The target is UPF0102 protein BGO67_08410, from bacteria.

Target sequence: MNVRFPLNPRKRAYLKGQWGEKVAAFYLRLKGYEILENRFKTPLGEIDLLARKGKTLIAIEVKSRSSREEALMALTPFQQRRIEKALLFYVRRHPFPLDLRFDVILICPWKWPYHIQGAWLSQ

Starting minibinder: MDEEAREVLRRLRRRSLAAYRMFLGLYALFSGDPRYRVRIFEREDDGYAYVEVSNPRGEPVVELRARLN

The two are predicted to dock like this:
């Protein structure tokens, strides 16, 4: 243990995020998505889940919040740019998907995942 | 890049900065590679802008659309 800190709000938020990503990945598989990467990291950005459905490559941001409104407000232009750069990084090395899409999945306690398809390109 | 593509990009930038960045990113990423052709265009009947990356056989390998209206 590199720190003597108790589980604080930041640490709990991190662990909650990992749980949310696992729930989102499972939900996507039930909807017929193929998960290609979990926590895809590049020098320029990171994607929580990278998935494929048919001829579409989808970058998914997972938000675990108490409400949908809070989750949508948490998606910033800076975060969007990082996700976009990571997706371009992937596409350069895997140029065969026909369509690209950005999604958000909201994970709230005691509710089904809420899947927003095309969150900032196709709305 | 031809004039039609530039006009589509100008209109797209006003509508969605994120879509503009992705269109420009895909164009920049593939336009310098002779294995690919990149087209940016509008289809008048649906109100969408398109960026299409195709291989030498003319087959699309990447396509992205975004609303202009």
């Amino acid at each position: 243990m590199n720190v003597r800190f108790p589980l604080n709000p930041r640490k709990r938020a991190y662990l909650k995020g990992q749980w949310g990503e696992k729930v989102a990945a499972f939900y996507l598989r039930l909807k017929g998505y193929e998960i290609l990467e979990n926590r895809f990291k590049t020098p320029l950005g990171e994607i929580d889940l990278l998935a494929r459905k048919g001829k579409t490559l989808i970058a998914i941001e997972v938000k675990s919040r108490s409400s949908r409104e809070e989750a949508l407000m948490a998606l910033t232009p800076f975060q969007q740019r990082r996700i976009e750069k990571a997706l371009l990084f992937y596409v350069r090395r895997h140029p065969f998907p026909l369509d690209l899409r950005f999604d958000v999945i909201l994970i709230c306690p005691w509710k089904w995942p809420y899947h927003i398809q095309g969150a900032w390109l196709s709305q | 890049m031809d004039e039609e593509a530039r006009e589509v990009l100008r209109r797209l930038r006003r509508r969605s900065l994120a879509a503009y960045r992705m269109f420009l990113g895909l164009y920049a990423l593939f336009s310098g590679d002779p294995r690919y052709r990149v087209r940016i265009f509008e289809r008048e009947d649906d109100g969408y802008a398109y960026v299409e990356v195709s291989n030498p056989r003319g087959e699309p390998v990447v396509e992205l659309r975004a609303r202009l209206n």

All structures and outcomes here come from computed predictions of the interface, not from measurements.

## Leucine at 21

Is the p.Arg21Leu variant predicted to bind more strongly or more weakly than the starting design, our first running best? More weakly. The binder's Arg21 lies against target Arg81, despite their like charges, and forms a salt bridge with target Glu84. The variant cannot be placed reliably, but losing that bridge probably outweighs any relief from repulsion.

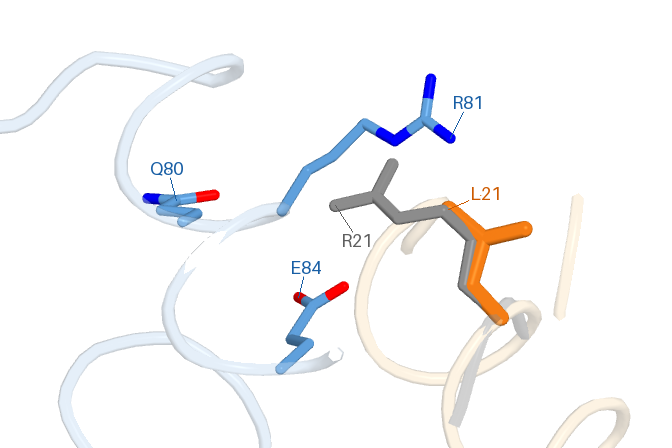
The p.Arg21Leu variant overlaid on the earlier pose, with the old side chain gray, the new one orange, and target Gln80, Arg81 and Glu84 blue. Only one of the repeated predictions is pictured each time, with dashes for its possible hydrogen bonds; the text goes by what most predictions agree on, which may be fewer bonds.

## Glycine at 63

Does p.Glu63Gly come out better, worse or tied? Far worse in the prediction, with no dependable binding arrangement. Binder Glu63 makes a backbone hydrogen bond with target Leu98. Glycine removes a negative charge near target Asp99, but its flexibility may loosen the strand making that bond.

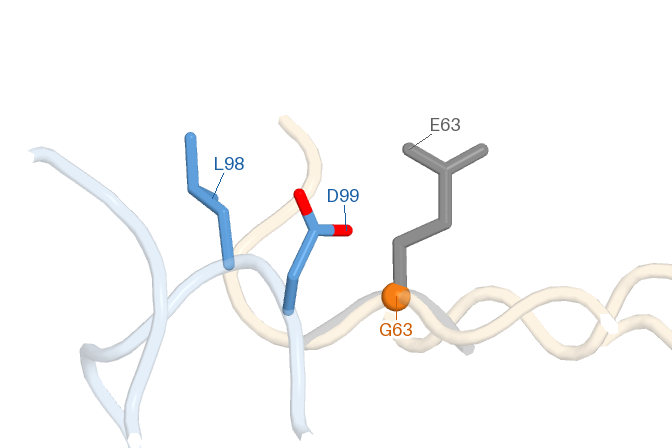
The p.Glu63Gly variant on the earlier pose, beside target Leu98 and Asp99.

## Valine at 64

Would p.Leu64Val be preferred over the running best? No, the running best is predicted to bind better. Binder Leu64 rests against target Leu100 and Leu121. The variant's placement is uncertain, though valine may be too short to reach both.

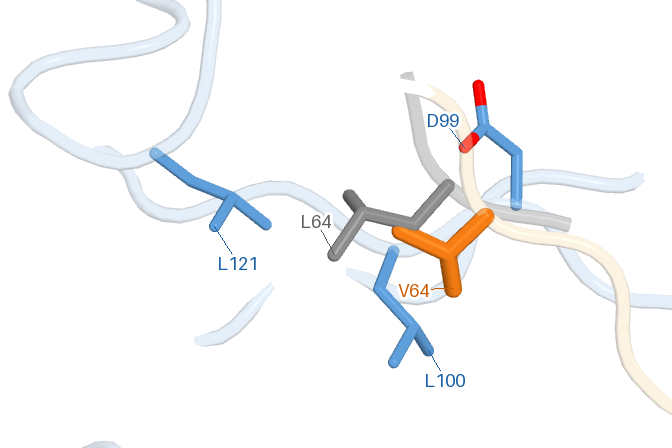
The p.Leu64Val substitution near target Asp99, Leu100 and Leu121.

## Arginine at 36

Is p.Tyr36Arg expected to bind more tightly? No, much less tightly. Tyr36, in a binder loop, touches target Pro95. Aromatic rings pair well with proline, and arginine is probably a poor stand-in, although its own contacts are unresolved.

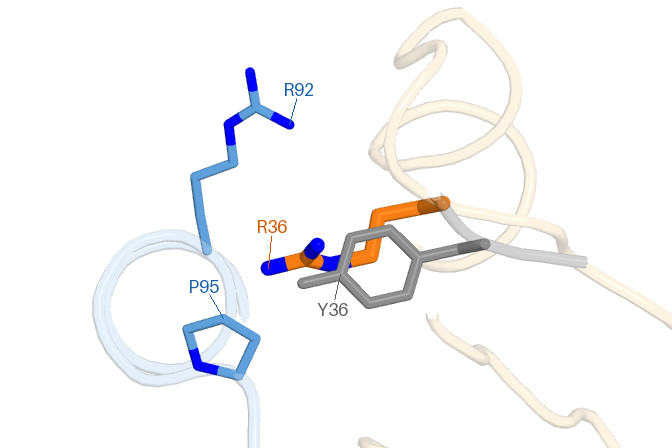
The p.Tyr36Arg substitution near target Arg92 and Pro95.

## Aspartate at 29

Does p.Leu29Asp strengthen or weaken predicted binding? It weakens it greatly, leaving no convincing complex. Leu29, on the binder's second helix, meets target Leu88 and Arg92. Aspartate could attract that arginine, but likely pays heavily for putting charge against leucine.

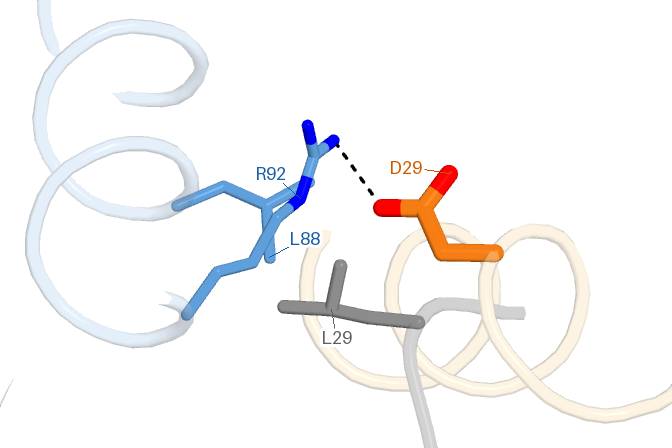
The p.Leu29Asp substitution beside target Leu88 and Arg92.

## Lysine at 26

Is p.Leu26Lys better than, worse than or level with the running best? It is predicted to be far worse. Leu26, on the same binder helix, nestles against target Leu88 and Leu100. No reliable fit emerges for the variant, plausibly because burying a charge between leucines is costly.

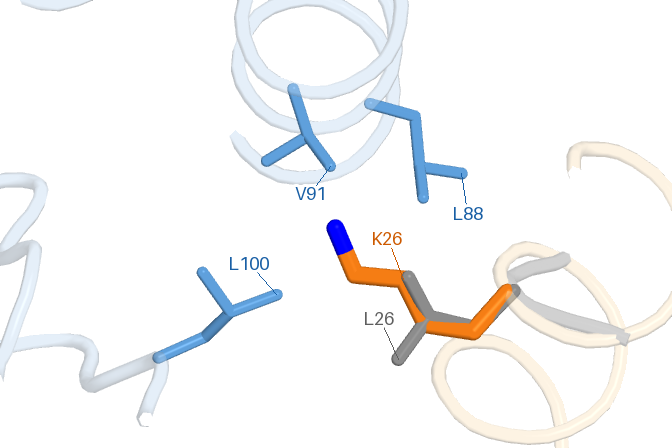
The p.Leu26Lys variant on the earlier pose, near target Leu88, Val91 and Leu100.

## Phenylalanine at 26

Would p.Leu26Phe be the better choice for engaging the target? No, the running best binds far better in the model. The variant's docking is unclear. Phenylalanine is hydrophobic, but its rigid ring may not fit where leucine meets target Leu88 and Leu100.

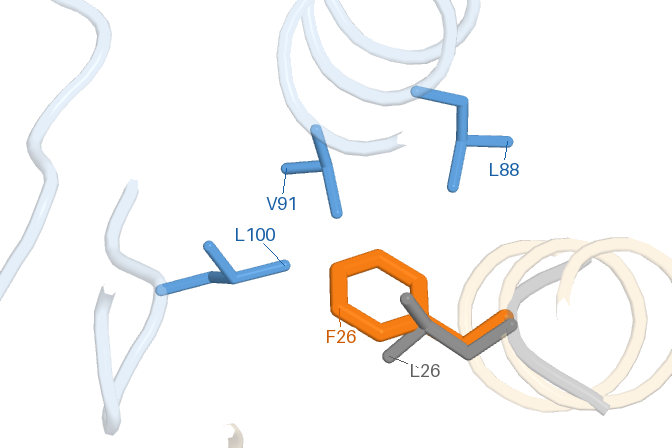
The p.Leu26Phe variant on the earlier pose, near target Leu88, Val91 and Leu100.

## Valine at 22

Does p.Met22Val tighten predicted binding? No, it loosens it sharply. Met22 reaches from the binder's second helix to target Glu84, Leu88, Phe102 and Leu121. The new contacts are uncertain, but short, branched valine probably cannot span that pocket, and it suits helices less well.

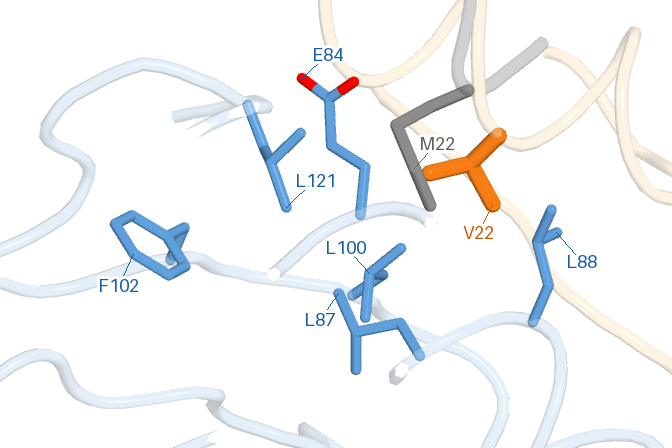
The p.Met22Val substitution among target Glu84, Leu87, Leu88, Leu100, Phe102 and Leu121.

## Asparagine at 64

Is p.Leu64Asn modelled as a stronger or weaker binder? Much weaker, and without a trustworthy placement. Polar asparagine presumably cannot replace the binder leucine's hydrophobic contact with target Leu100 and Leu121, which would explain why it costs more than valine did.

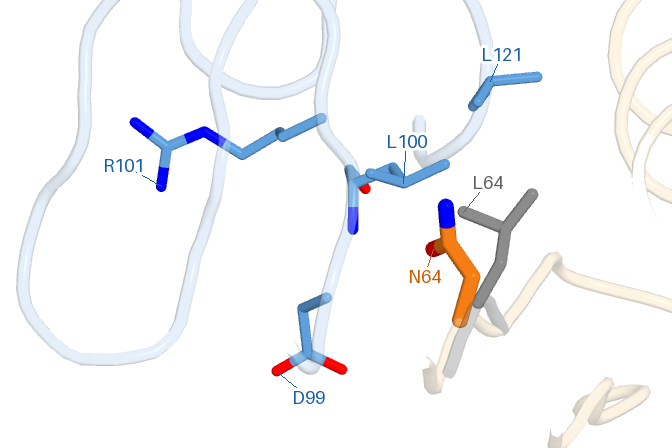
The p.Leu64Asn variant on the earlier pose, near target Asp99, Leu100, Arg101 and Leu121.

## Tryptophan at 29

Is p.Leu29Trp a gain, a loss or a tie? A predicted loss, though milder than with aspartate. How this variant sits is unclear. Tryptophan may keep some of leucine's hydrophobic appeal while crowding target Leu88 and Arg92.

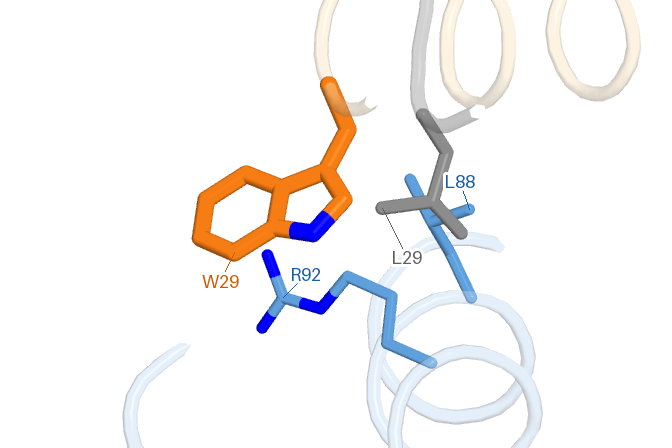
The p.Leu29Trp substitution beside target Leu88 and Arg92.

## Leucine at 30

Would p.Phe30Leu be favored over the running best? No, it is expected to bind far worse. Phe30, on the binder's second helix, covers target Val91 and Pro95. The variant has no well-defined fit, perhaps because leucine lacks the ring's broad face.

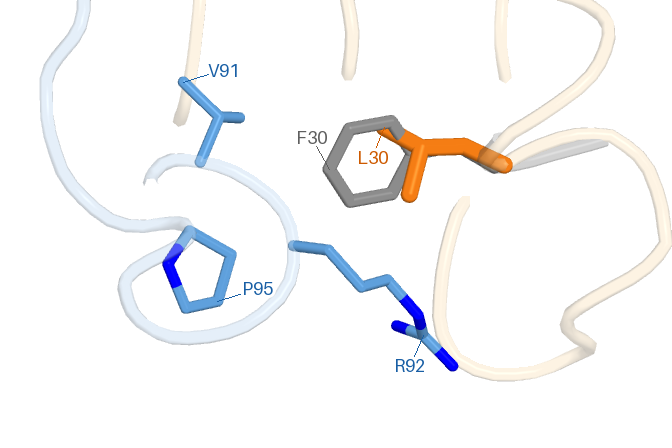
The p.Phe30Leu variant on the earlier pose, near target Val91, Arg92 and Pro95.

## Tryptophan at 67

Is p.Arg67Trp predicted to bind more tightly than the running best, still the starting design? Yes, more tightly, and it becomes the running best. Arg67, on the binder's third strand, only grazes target Leu121. Tryptophan lies against target Gln123, while binder Val62 gains contact with target Val91. The extra packing may explain the gain.

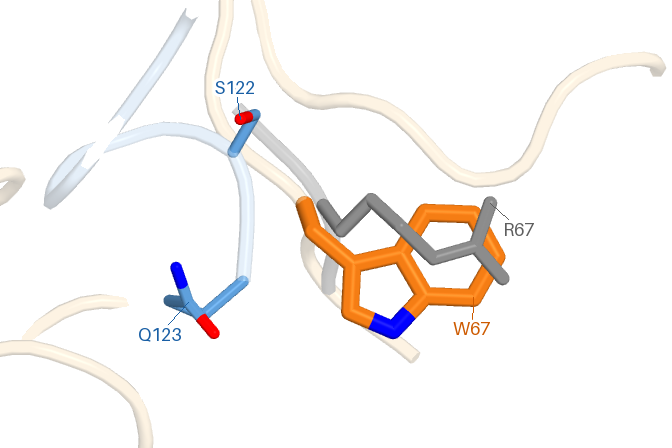
The p.Arg67Trp substitution beside target Ser122 and Gln123.

## Tyrosine at 25

Does adding p.Gly25Tyr give a stronger or weaker binder? A much weaker one, by prediction. Gly25, on the binder's second helix, just brushes target Leu88. The variant cannot be positioned with confidence, and there may simply be no room for a ring.

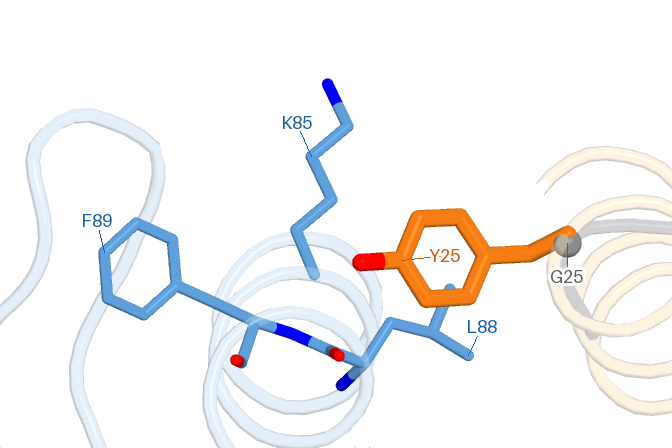
The p.Gly25Tyr variant on the earlier pose, near target Lys85, Leu88 and Phe89.

## Methionine at 26

Does p.Leu26Met fare better, worse or the same? Worse, as modelled. Methionine keeps leucine's contact with target Leu88 but loses target Leu100. Binder Val62 gains target Pro95, while binder Val61 and Trp67 lose target Phe96 and Gln123, respectively. Leucine's shape seems to help seat the wider interface.

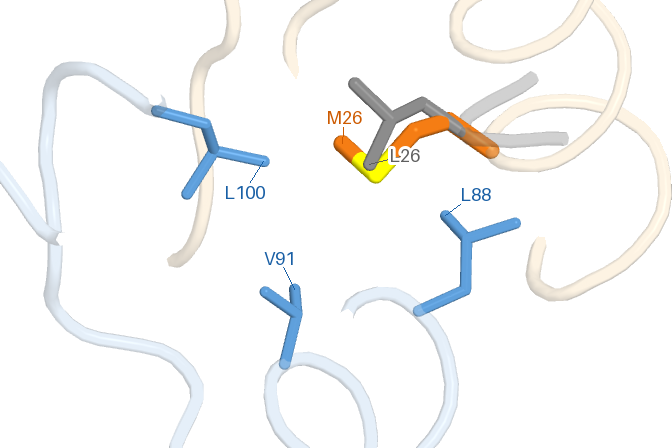
The p.Leu26Met substitution near target Leu88, Val91 and Leu100.

## Serine at 30

Would p.Phe30Ser be preferred for engaging the target? No, the running best is predicted to bind far better. There, binder Phe30 leans on target Val91 and Arg92. Small, polar serine likely leaves that surface uncovered, though the variant's arrangement is uncertain.

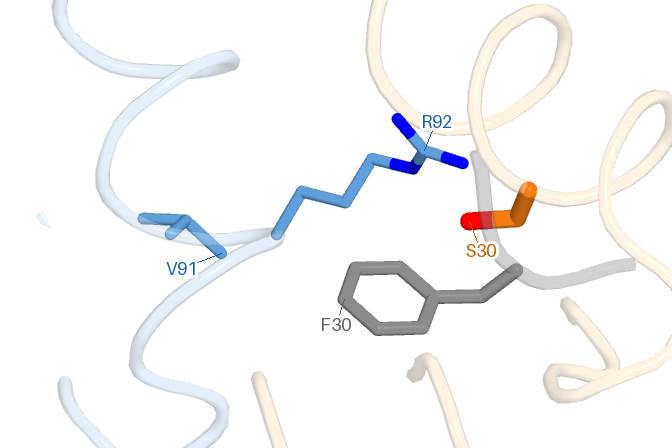
The p.Phe30Ser substitution beside target Val91 and Arg92.

## Arginine at 63

Is p.Glu63Arg expected to hold the target more tightly? Yes, much more tightly, and it joins Trp67 in the running best. Both old and new residues make backbone hydrogen bonds with target Leu98 and Leu100. Arginine turns a like-charge pairing with target Asp99 into a salt bridge, probably the main benefit. It also lies along Leu98, and binder Val62 picks up target Pro95.

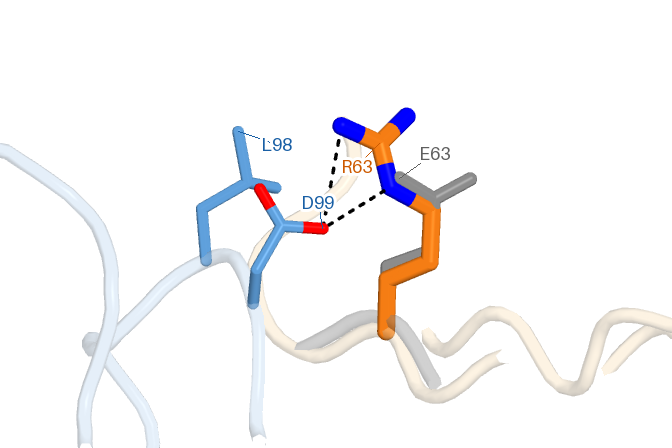
The p.Glu63Arg substitution beside target Leu98 and Asp99.

## Arginine at 67

Is p.Trp67Arg a stronger or weaker binder than the running best? Neither: it is predicted to be about on par, so Trp67 stays. Both residues touch target Ser122 and make a backbone hydrogen bond with target Leu121. Arginine adds target Gln123, and binder Tyr48 reaches Ser122. With Arg63 present, tryptophan appears dispensable, though the contacts do not clearly say why.

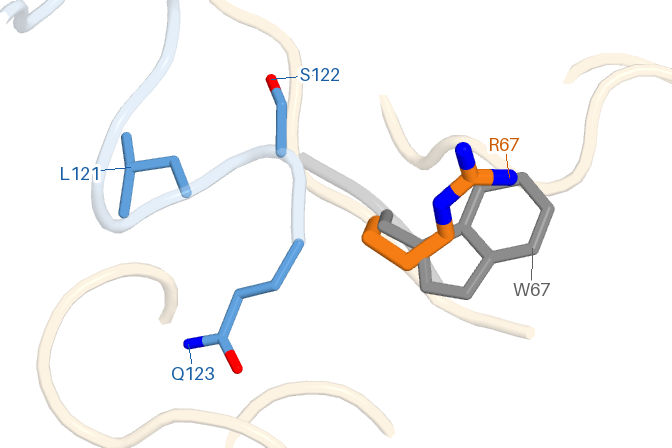
The p.Trp67Arg substitution near target Leu121, Ser122 and Gln123.

## Threonine at 63

Is p.Arg63Thr better, worse or a tie? Worse in the prediction, so Arg63 stays. Threonine keeps the backbone hydrogen bonds but gives up the salt bridge to target Asp99 and the packing against target Leu98, while binder Val62 loses target Pro95. This suggests that arginine does more than remove a repulsion.

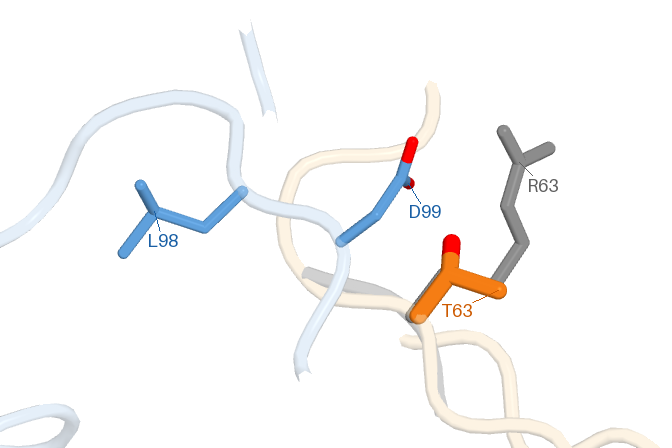
The p.Arg63Thr substitution beside target Leu98 and Asp99.

## What this target wants

The best design overall carries p.Glu63Arg and p.Arg67Trp, and is predicted to bind far better than the starting design, with a confidently modelled interface.

Final sequence: MDEEAREVLRRLRRRSLAAYRMFLGLYALFSGDPRYRVRIFEREDDGYAYVEVSNPRGEPVVRLRAWLN

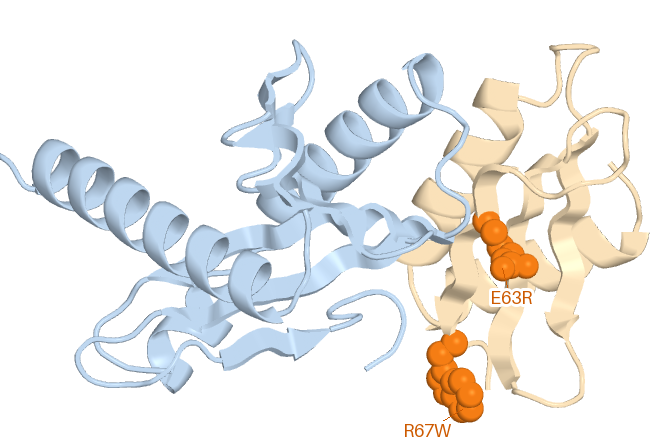
The final complex, with the target pale blue, the binder pale orange, and the binder's Arg63 and Trp67 side chains as orange spheres.

The predictions favor a binder helix closely fitted to the hydrophobic surface around target Leu88, Val91, Leu100 and Phe102. On the binder, that means a long Met22, a tiny Gly25, leucines at 26 and 29, and an aromatic Phe30. Nearby, binder Arg21 pairs with target Glu84, and tyrosine is preferred to arginine at binder position 36.

They also favor a binder strand that hydrogen bonds to the target's backbone, with a positive side chain at 63 facing target Asp99 and a leucine at 64 against target Leu100 and Leu121. Once binder Arg63 is present, position 67 accepts tryptophan or arginine. The changes to avoid are glycine or negative charge at 63, polar residues in the hydrophobic patch, and side chains that alter that patch's size or shape, even hydrophobic ones.